User: The target is a DUF2958 domain-containing protein: MTTKSKGLVPRMPRLYETEDTPADEKLIWAHFFFGDSHWYAAEFDGKDTFFGYAVLNGDMMNSEWGYFSLAELTELKVGPFVVCVEDGWRVREFKEVMSERHGGGWNG

The starting binder is a nanobody, numbered sequentially along its chain: EVQLVESGGGVVQPGGSLRLSCAASGFIFSSSAMYWYRQAAGIERELIAAIQDDGYPDYVDSVKGRFTISRDNSENTMYLQMNSLRAEDTGLYYCARLRIRDGGIPVTSDIEHSWGQGTLVTVSS

Modelled complex:
Amino acid sequence: MTTKSKGLVPRMPRLYETEDTPADEKLIWAHFFFGDSHWYAAEFDGKDTFFGYAVLNGDMMNSEWGYFSLAELTELKVGPFVVCVEDGWRVREFKEVMSERHGGGWNG
Amino acid sequence: EVQLVESGGGVVQPGGSLRLSCAASGFIFSSSAMYWYRQAAGIERELIAAIQDDGYPDYVDSVKGRFTISRDNSENTMYLQMNSLRAEDTGLYYCARLRIRDGGIPVTSDIEHSWGQGTLVTVSS
């Protein structure tokens, strides 16, 4: 996985705009990552709050849908490393993203 | 359980070179960022280099241009090539994996380290 950018937040649905879409079919508009932790964003309030899917520490068993904060992601730093946004992200359904990047085993 | 085993340390003269290795197990190495720290006598461990899962490296200023971090995901191994060594590079070198603490928020204060036992590098004339 190649990364070149940070701090960019692409346009995506507002919070609750995809509530009628099954989780597996929700489009993922951005991928944030830090080491083996990943945040896949489906909705954003335009200010700070994302709704999406988090995988912390590569732990697919405890991965889950939920809310996460742009500010909190922005503050995470170890030495020169910060949370990055994957450059060249292709918007596609959650199921496709998880199969490609994590080989299955996600929590719906 | 996470295990990290450093090797390749030794005694060299100033200007010399060493190549350190870190063999990793107990986690998915190919998805993890990895880090080198060092510790001189009487001071705290300091971060010196980092490498992302895709091989993108970064360095603190004191080693930039002299040290090269790399990884081989097929062998679950990270390396540190150290060139132009100086007396101040003497110390115990640790590889590390960092994780966000269970139940923590993704901020710096919730980062936990897994450490190896270290490999000693001595640069002396």

All structures and binding effects here come from computation rather than measurement.

The first change is I100N, at binder Ile100 in CDR3, whose contacts are unknown because the starting design has no reliable placement on the target. True or false: it is predicted to cost some binding.

Reply: True, predicted binding is lost, and Ile100 stays. This variant cannot be placed reliably either, so no contact explains why the polar amide fares worse.

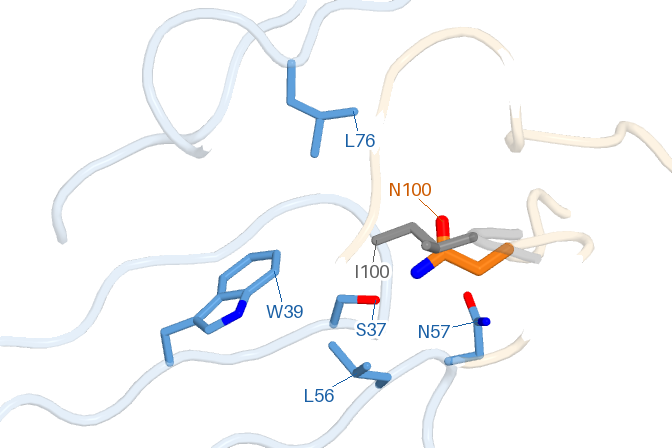
I100N, with the old side chain gray, the new one orange, and target Ser37, Trp39, Leu56, Asn57 and Leu76 blue. Here and below, any dashes link polar atoms that lie close in one sampled model; the text goes by what most predictions agree on, which may be fewer bonds.

User: Binder Arg99, in CDR3, also has no known partner. Does the R99K variant lose predicted affinity?

Reply: No, predicted affinity is preserved. Lysine keeps the positive charge, the docking remains uncertain, and the parent sequence keeps Arg99.

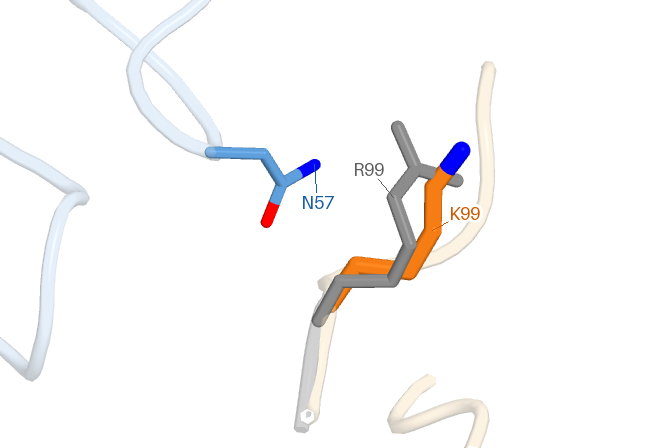
R99K beside target Asn57.

User: How would modelled binding shift with T108Y, at another CDR3 position with unresolved contacts?

Reply: It would probably not shift. The larger aromatic side chain leaves the binder's position unsettled, and Thr108 stays.

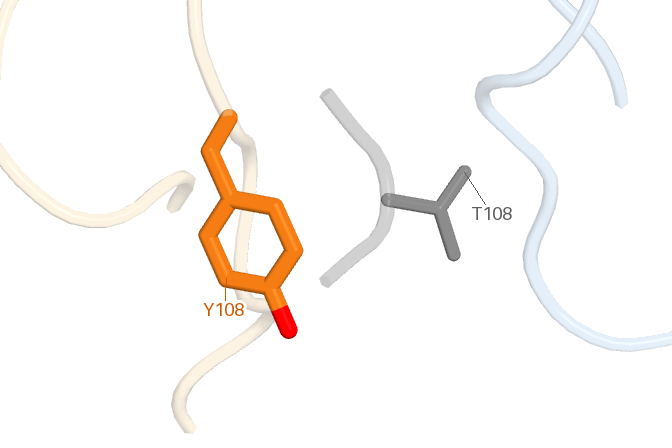
T108Y, with the old binder laid onto the new pose and no target residue near enough to draw.

User: Binder Tyr56, in CDR2, has no assignable contacts either. Is predicted binding better after Y56M, or not?

Reply: Not better; it is predicted to be about the same. Trading the ring for flexible methionine yields no trustworthy pose, and Tyr56 stays.

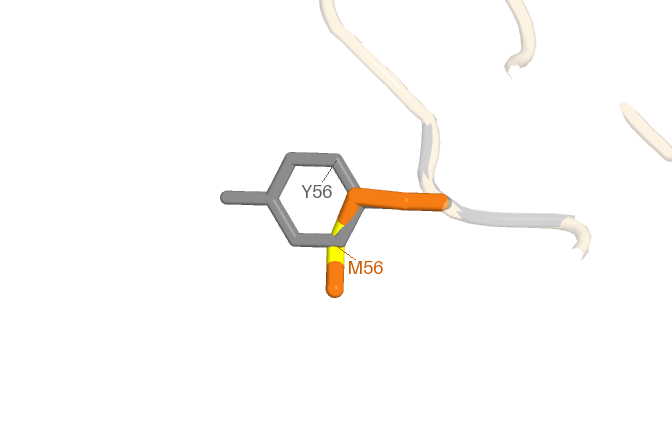
Y56M, with the old binder superposed on the new pose and no target residue in range.

User: D58Q replaces binder Asp58 in CDR2, again with unknown contacts. True or false: it would cost some predicted binding.

Reply: False; predicted binding improves greatly, and this variant becomes the parent sequence. The binder now has a well-defined pose, with its Gln58 against target Phe81. Removing a negative charge probably lowers the cost of shielding this position from water beside a hydrophobic ring.

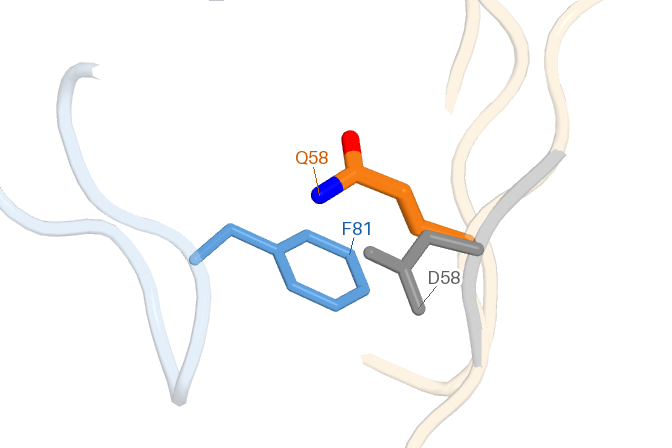
D58Q beside target Phe81, with the old binder laid onto the new pose.

User: Binder Val107, in CDR3, only grazes target Glu72 and Leu76. Does the V107R variant lose computed affinity?

Reply: Yes, computed affinity is lost, so Val107 stays. The arginine does form a salt bridge with target Glu75, but that pairing may not repay the cost of immobilizing a long side chain and stripping water from both charges.

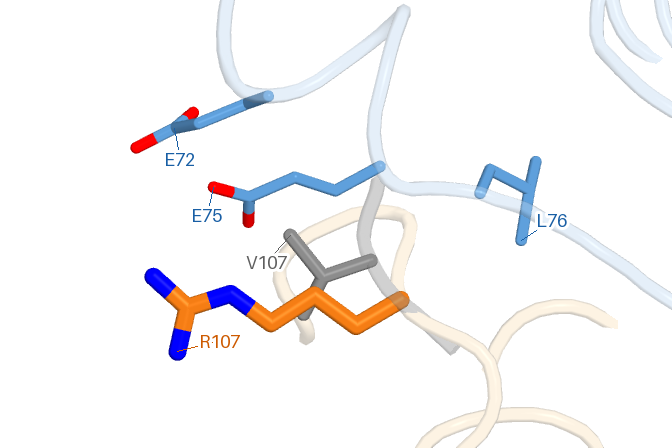
V107R with target Glu72, Glu75 and Leu76.

User: Binder Gln52, in CDR2, rests against target Phe33. How would predicted binding shift with Q52N?

Reply: It is expected to strengthen, and Q52N joins the parent sequence. Asn52 sits against target Gly35. Binder Asp53 now meets target Asp36 and hydrogen-bonds to target His38, while binder Tyr56 takes over the contact with Phe33. Shortening the side chain by one carbon plausibly lets CDR2 settle closer.

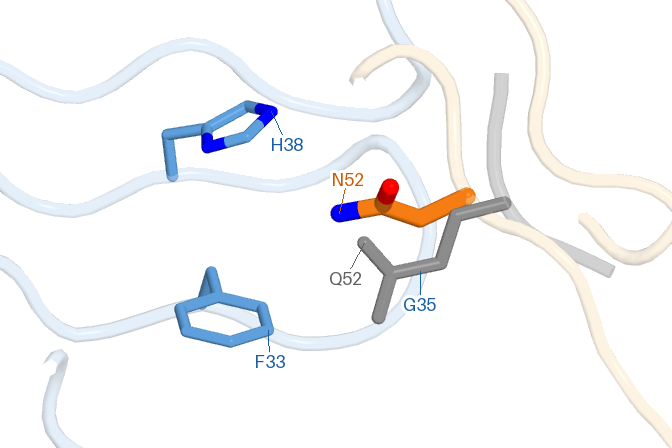
Q52N with target Phe33, Gly35 and His38.

User: Binder Ala33, in CDR1, nestles against target Gly35 and Asp36, with a backbone hydrogen bond to the latter. Is modelled binding better after A33P, or not?

Reply: No, it is predicted to be far worse, and Ala33 stays. The binder no longer docks convincingly. Proline has no backbone NH to donate and restricts the loop's shape, either of which could disrupt this close fit.

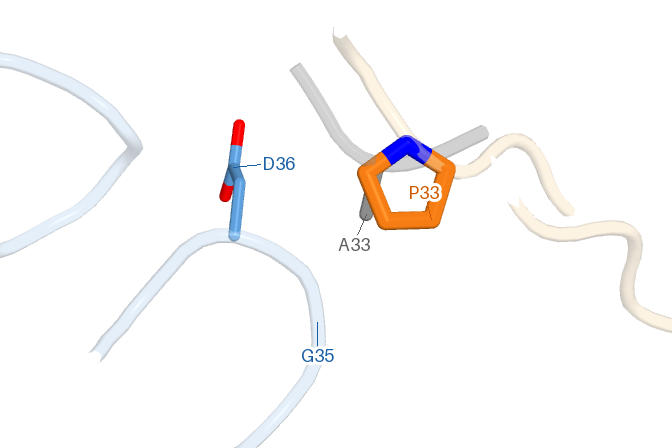
A33P with target Gly35 and Asp36.

User: In the parent sequence carrying Q52N, binder Val107 just brushes target Leu76. True or false: V107R would cost predicted binding here.

Reply: False; predicted binding is retained, though without a gain Val107 stays. Arginine likewise brushes Leu76 and forms no salt bridge. Neither background favors it, which suggests that a positive charge offers little here.

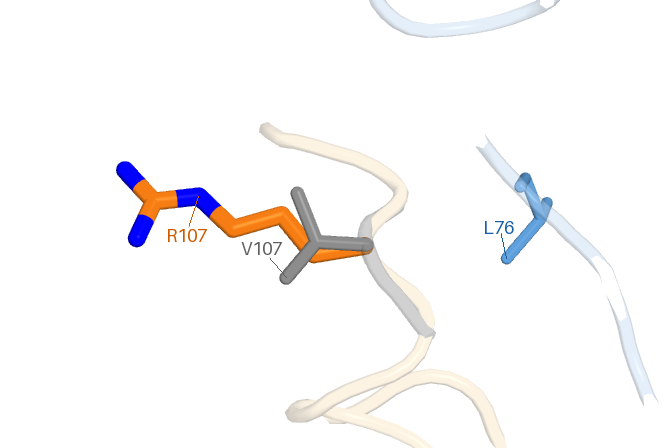
V107R beside target Leu76.

User: Binder Ile105, in CDR3, lies against target Glu72. Does the I105V variant lose modelled affinity?

Reply: No, modelled affinity is preserved. The shorter valine hardly reaches Glu72, so that contact probably contributes little. The parent sequence keeps Ile105.

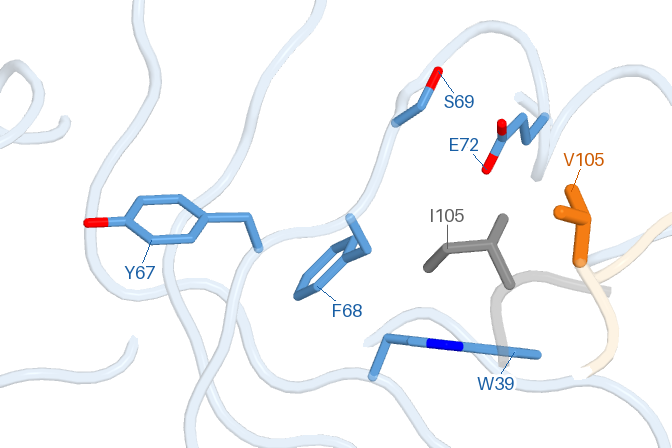
I105V with target Trp39, Tyr67, Phe68, Ser69 and Glu72.

User: Binder Leu98, in CDR3, makes a hydrophobic contact with target Val78. How would computed binding shift with L98W?

Reply: It is predicted to weaken, so Leu98 stays. Tryptophan keeps the Val78 contact and also reaches target Phe34. The added contact does not explain the loss, though the rigid double ring may fit less comfortably than leucine.

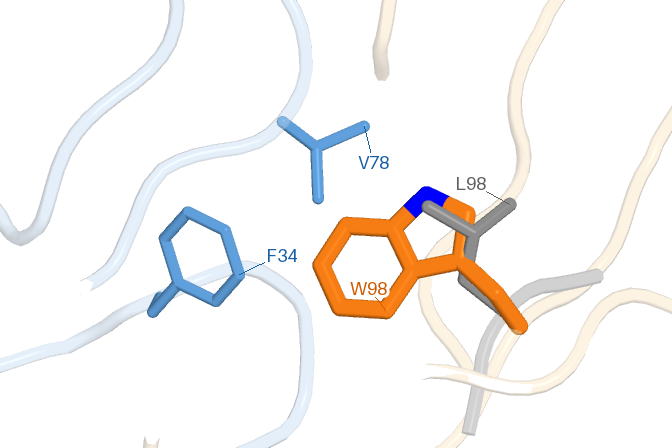
L98W with target Phe34 and Val78.

User: Binder Thr108 hydrogen-bonds to the backbone of target Lys77. Is predicted binding better after T108K, or not?

Reply: Not better; the prediction is essentially unchanged, and Thr108 stays. Lysine gives up the hydrogen bond and only skims target Leu76 and Lys77, suggesting that the bond is dispensable.

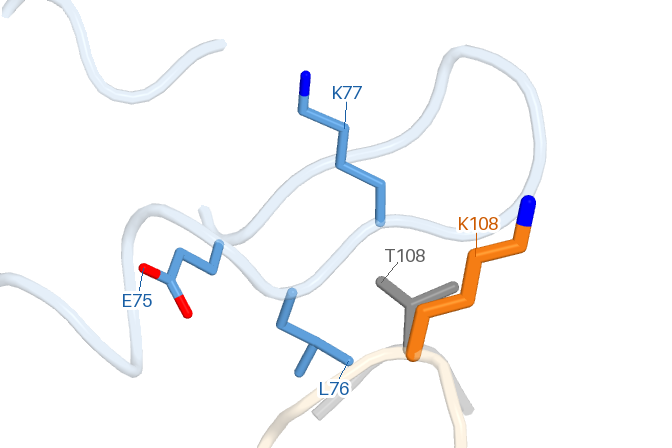
T108K with target Glu75, Leu76 and Lys77.

User: Binder Asp53, in CDR2, contacts target Asp36 and hydrogen-bonds to target His38. True or false: D53S would cost some modelled binding.

Reply: True, and the predicted loss is large, so Asp53 stays. Serine hydrogen-bonds to Asp36 through both backbone and side chain, but the link to His38 disappears. The longer, charged aspartate probably suits that histidine in a way the new bonds cannot replace.

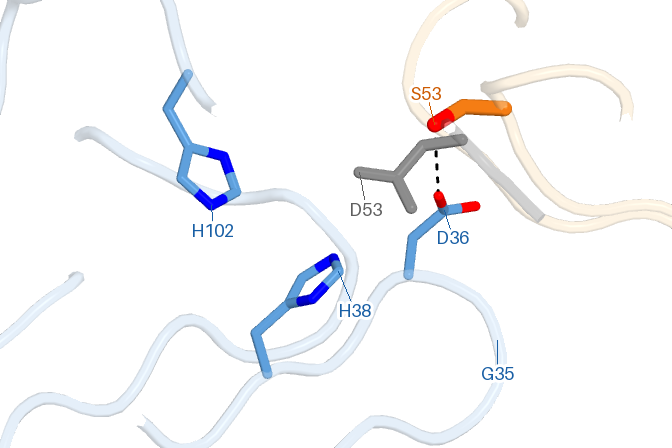
D53S with target Gly35, Asp36, His38 and His102.

User: Binder Tyr59, in CDR2, makes only glancing contact with target Phe81. Does the Y59F variant lose predicted affinity?

Reply: No, it gains predicted affinity and becomes the parent sequence. Phe59 touches Phe81 just as lightly. Elsewhere, binder Asn52 gains a hydrogen bond to the backbone of target Gly35, while binder Thr108 loses its bond to target Lys77. Removing the hydroxyl may therefore help indirectly, by adjusting how CDR2 sits.

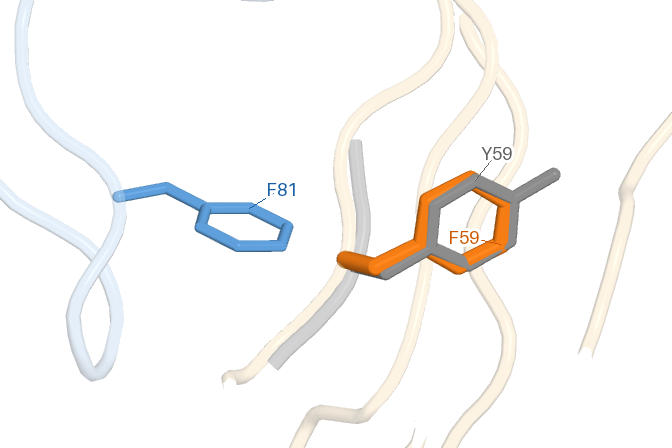
Y59F beside target Phe81.

User: Binder Ser32, in CDR1, scarcely reaches target Asp36. How would modelled binding shift with S32Y?

Reply: It is expected to hold steady. Tyrosine lies against target Asn57, but a ring on this polar loop residue apparently adds little. Ser32 stays.

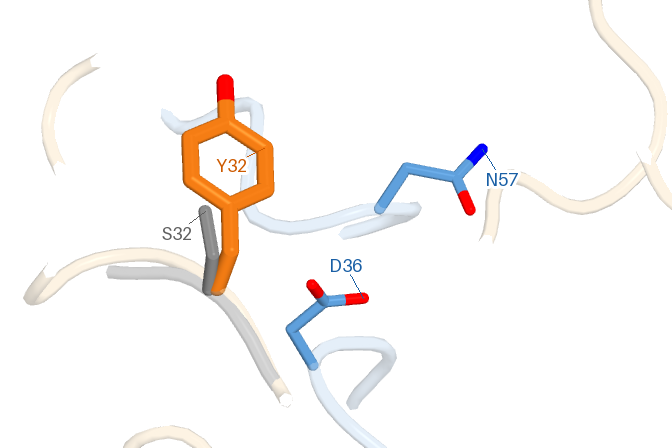
S32Y with target Asp36 and Asn57.

User: Binder Arg97, in CDR3, lightly touches target Asn57. Is computed binding better after R97N, or not?

Reply: Not better; computed binding is about the same, and Arg97 stays. Asparagine makes no lasting target contact, while binder Thr108 regains its bond to the backbone of target Lys77. The arginine's contact seems to matter little.

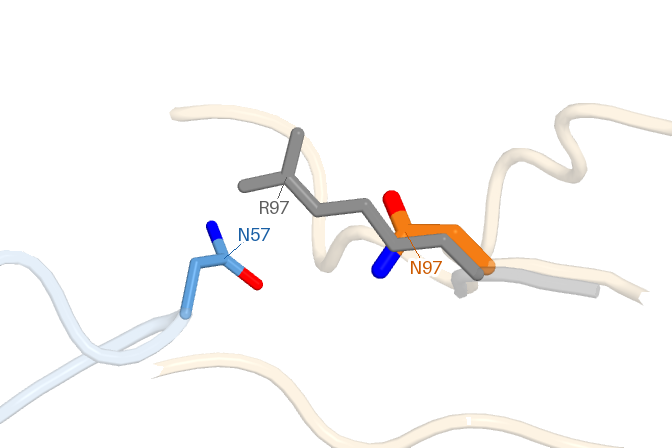
R97N beside target Asn57.

User: Binder Gln58 leans on target Phe81. True or false: Q58I would cost some predicted binding.

Reply: True, predicted binding falls, and Gln58 stays. Isoleucine still meets Phe81, and binder Thr108 gains hydrogen bonds to the backbone of target Glu75 and Lys77. However, binder Asn52 loses its bond to target Gly35, and binder Tyr56 and Val60 lose their packing against target Phe33 and Phe81, respectively. Being uncharged seems insufficient here: a side chain branched near the backbone may unseat its neighbors.

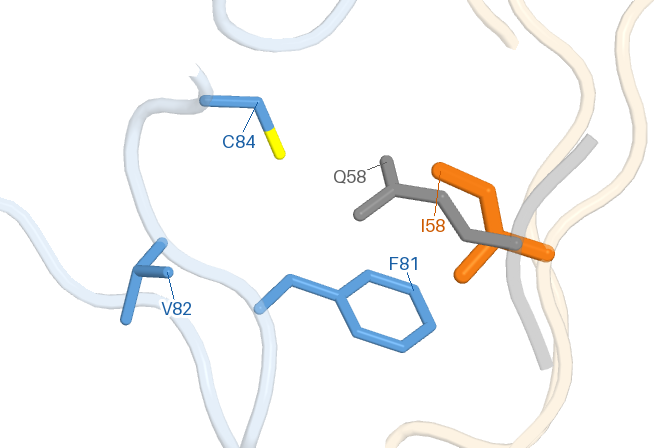
Q58I with target Phe81, Val82 and Cys84.

User: Binder Ile100 now hydrogen-bonds through its backbone to target Asn57. Does the I100P variant lose modelled affinity?

Reply: No, modelled affinity is preserved, although the pose shifts. Proline rests against Asn57, and binder Gly104 supplies a backbone hydrogen bond to it instead. Binder Arg99 gains a salt bridge with target Asp36 and binder Ile105 meets target Leu76, while binder Leu98 leaves target Val78. These gains and losses probably cancel. Ile100 stays.

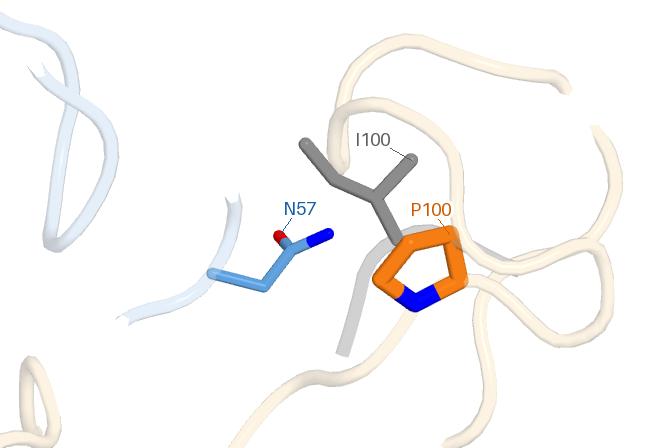
I100P beside target Asn57, with the old binder laid onto the new pose.

User: Which variant ranks best overall, and what does this target want from a binder?

Reply: Q52N/D58Q/Y59F ranks best, with a confidently modelled interface and far better predicted binding than the start: EVQLVESGGGVVQPGGSLRLSCAASGFIFSSSAMYWYRQAAGIERELIAAINDDGYPQFVDSVKGRFTISRDNSENTMYLQMNSLRAEDTGLYYCARLRIRDGGIPVTSDIEHSWGQGTLVTVSS

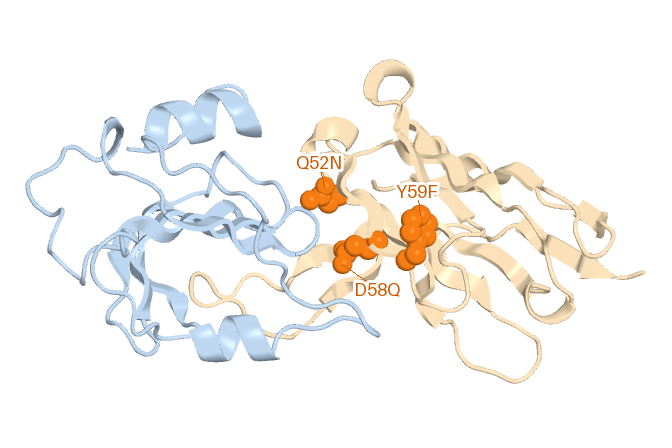
The whole final complex, with the target pale blue, the binder pale orange and the side chains changed by Q52N/D58Q/Y59F as orange spheres.

The predictions favor a binder that covers a hydrophobic loop and closely fits a polar turn. At the loop, binder Leu47, Ala50, Gln58 and Val60 gather around target Phe81, while binder Leu47, Leu98 and Ile111 cover target Val78. Binder position 58 does best with neutral, flexible glutamine, 98 with a medium-sized aliphatic side chain, and 59 with a ring lacking the hydroxyl.

Around target Gly35, Asp36 and His38, they favor a small residue with a free backbone NH at binder position 33, a short amide at 52 and a carboxylate at 53, with binder Tyr56 against target Phe33 nearby. Binder Arg99 and Ile100 meet target Asn57, and binder Ile105 lies on target Phe68, although this stretch of CDR3 appears more adaptable.

The binder residues to avoid, by these predictions, are proline at 33, serine at 53, aspartate or isoleucine at 58, tryptophan at 98 and, with no structural explanation, asparagine at 100. Added positive charge at 107 or 108 brings no predicted benefit.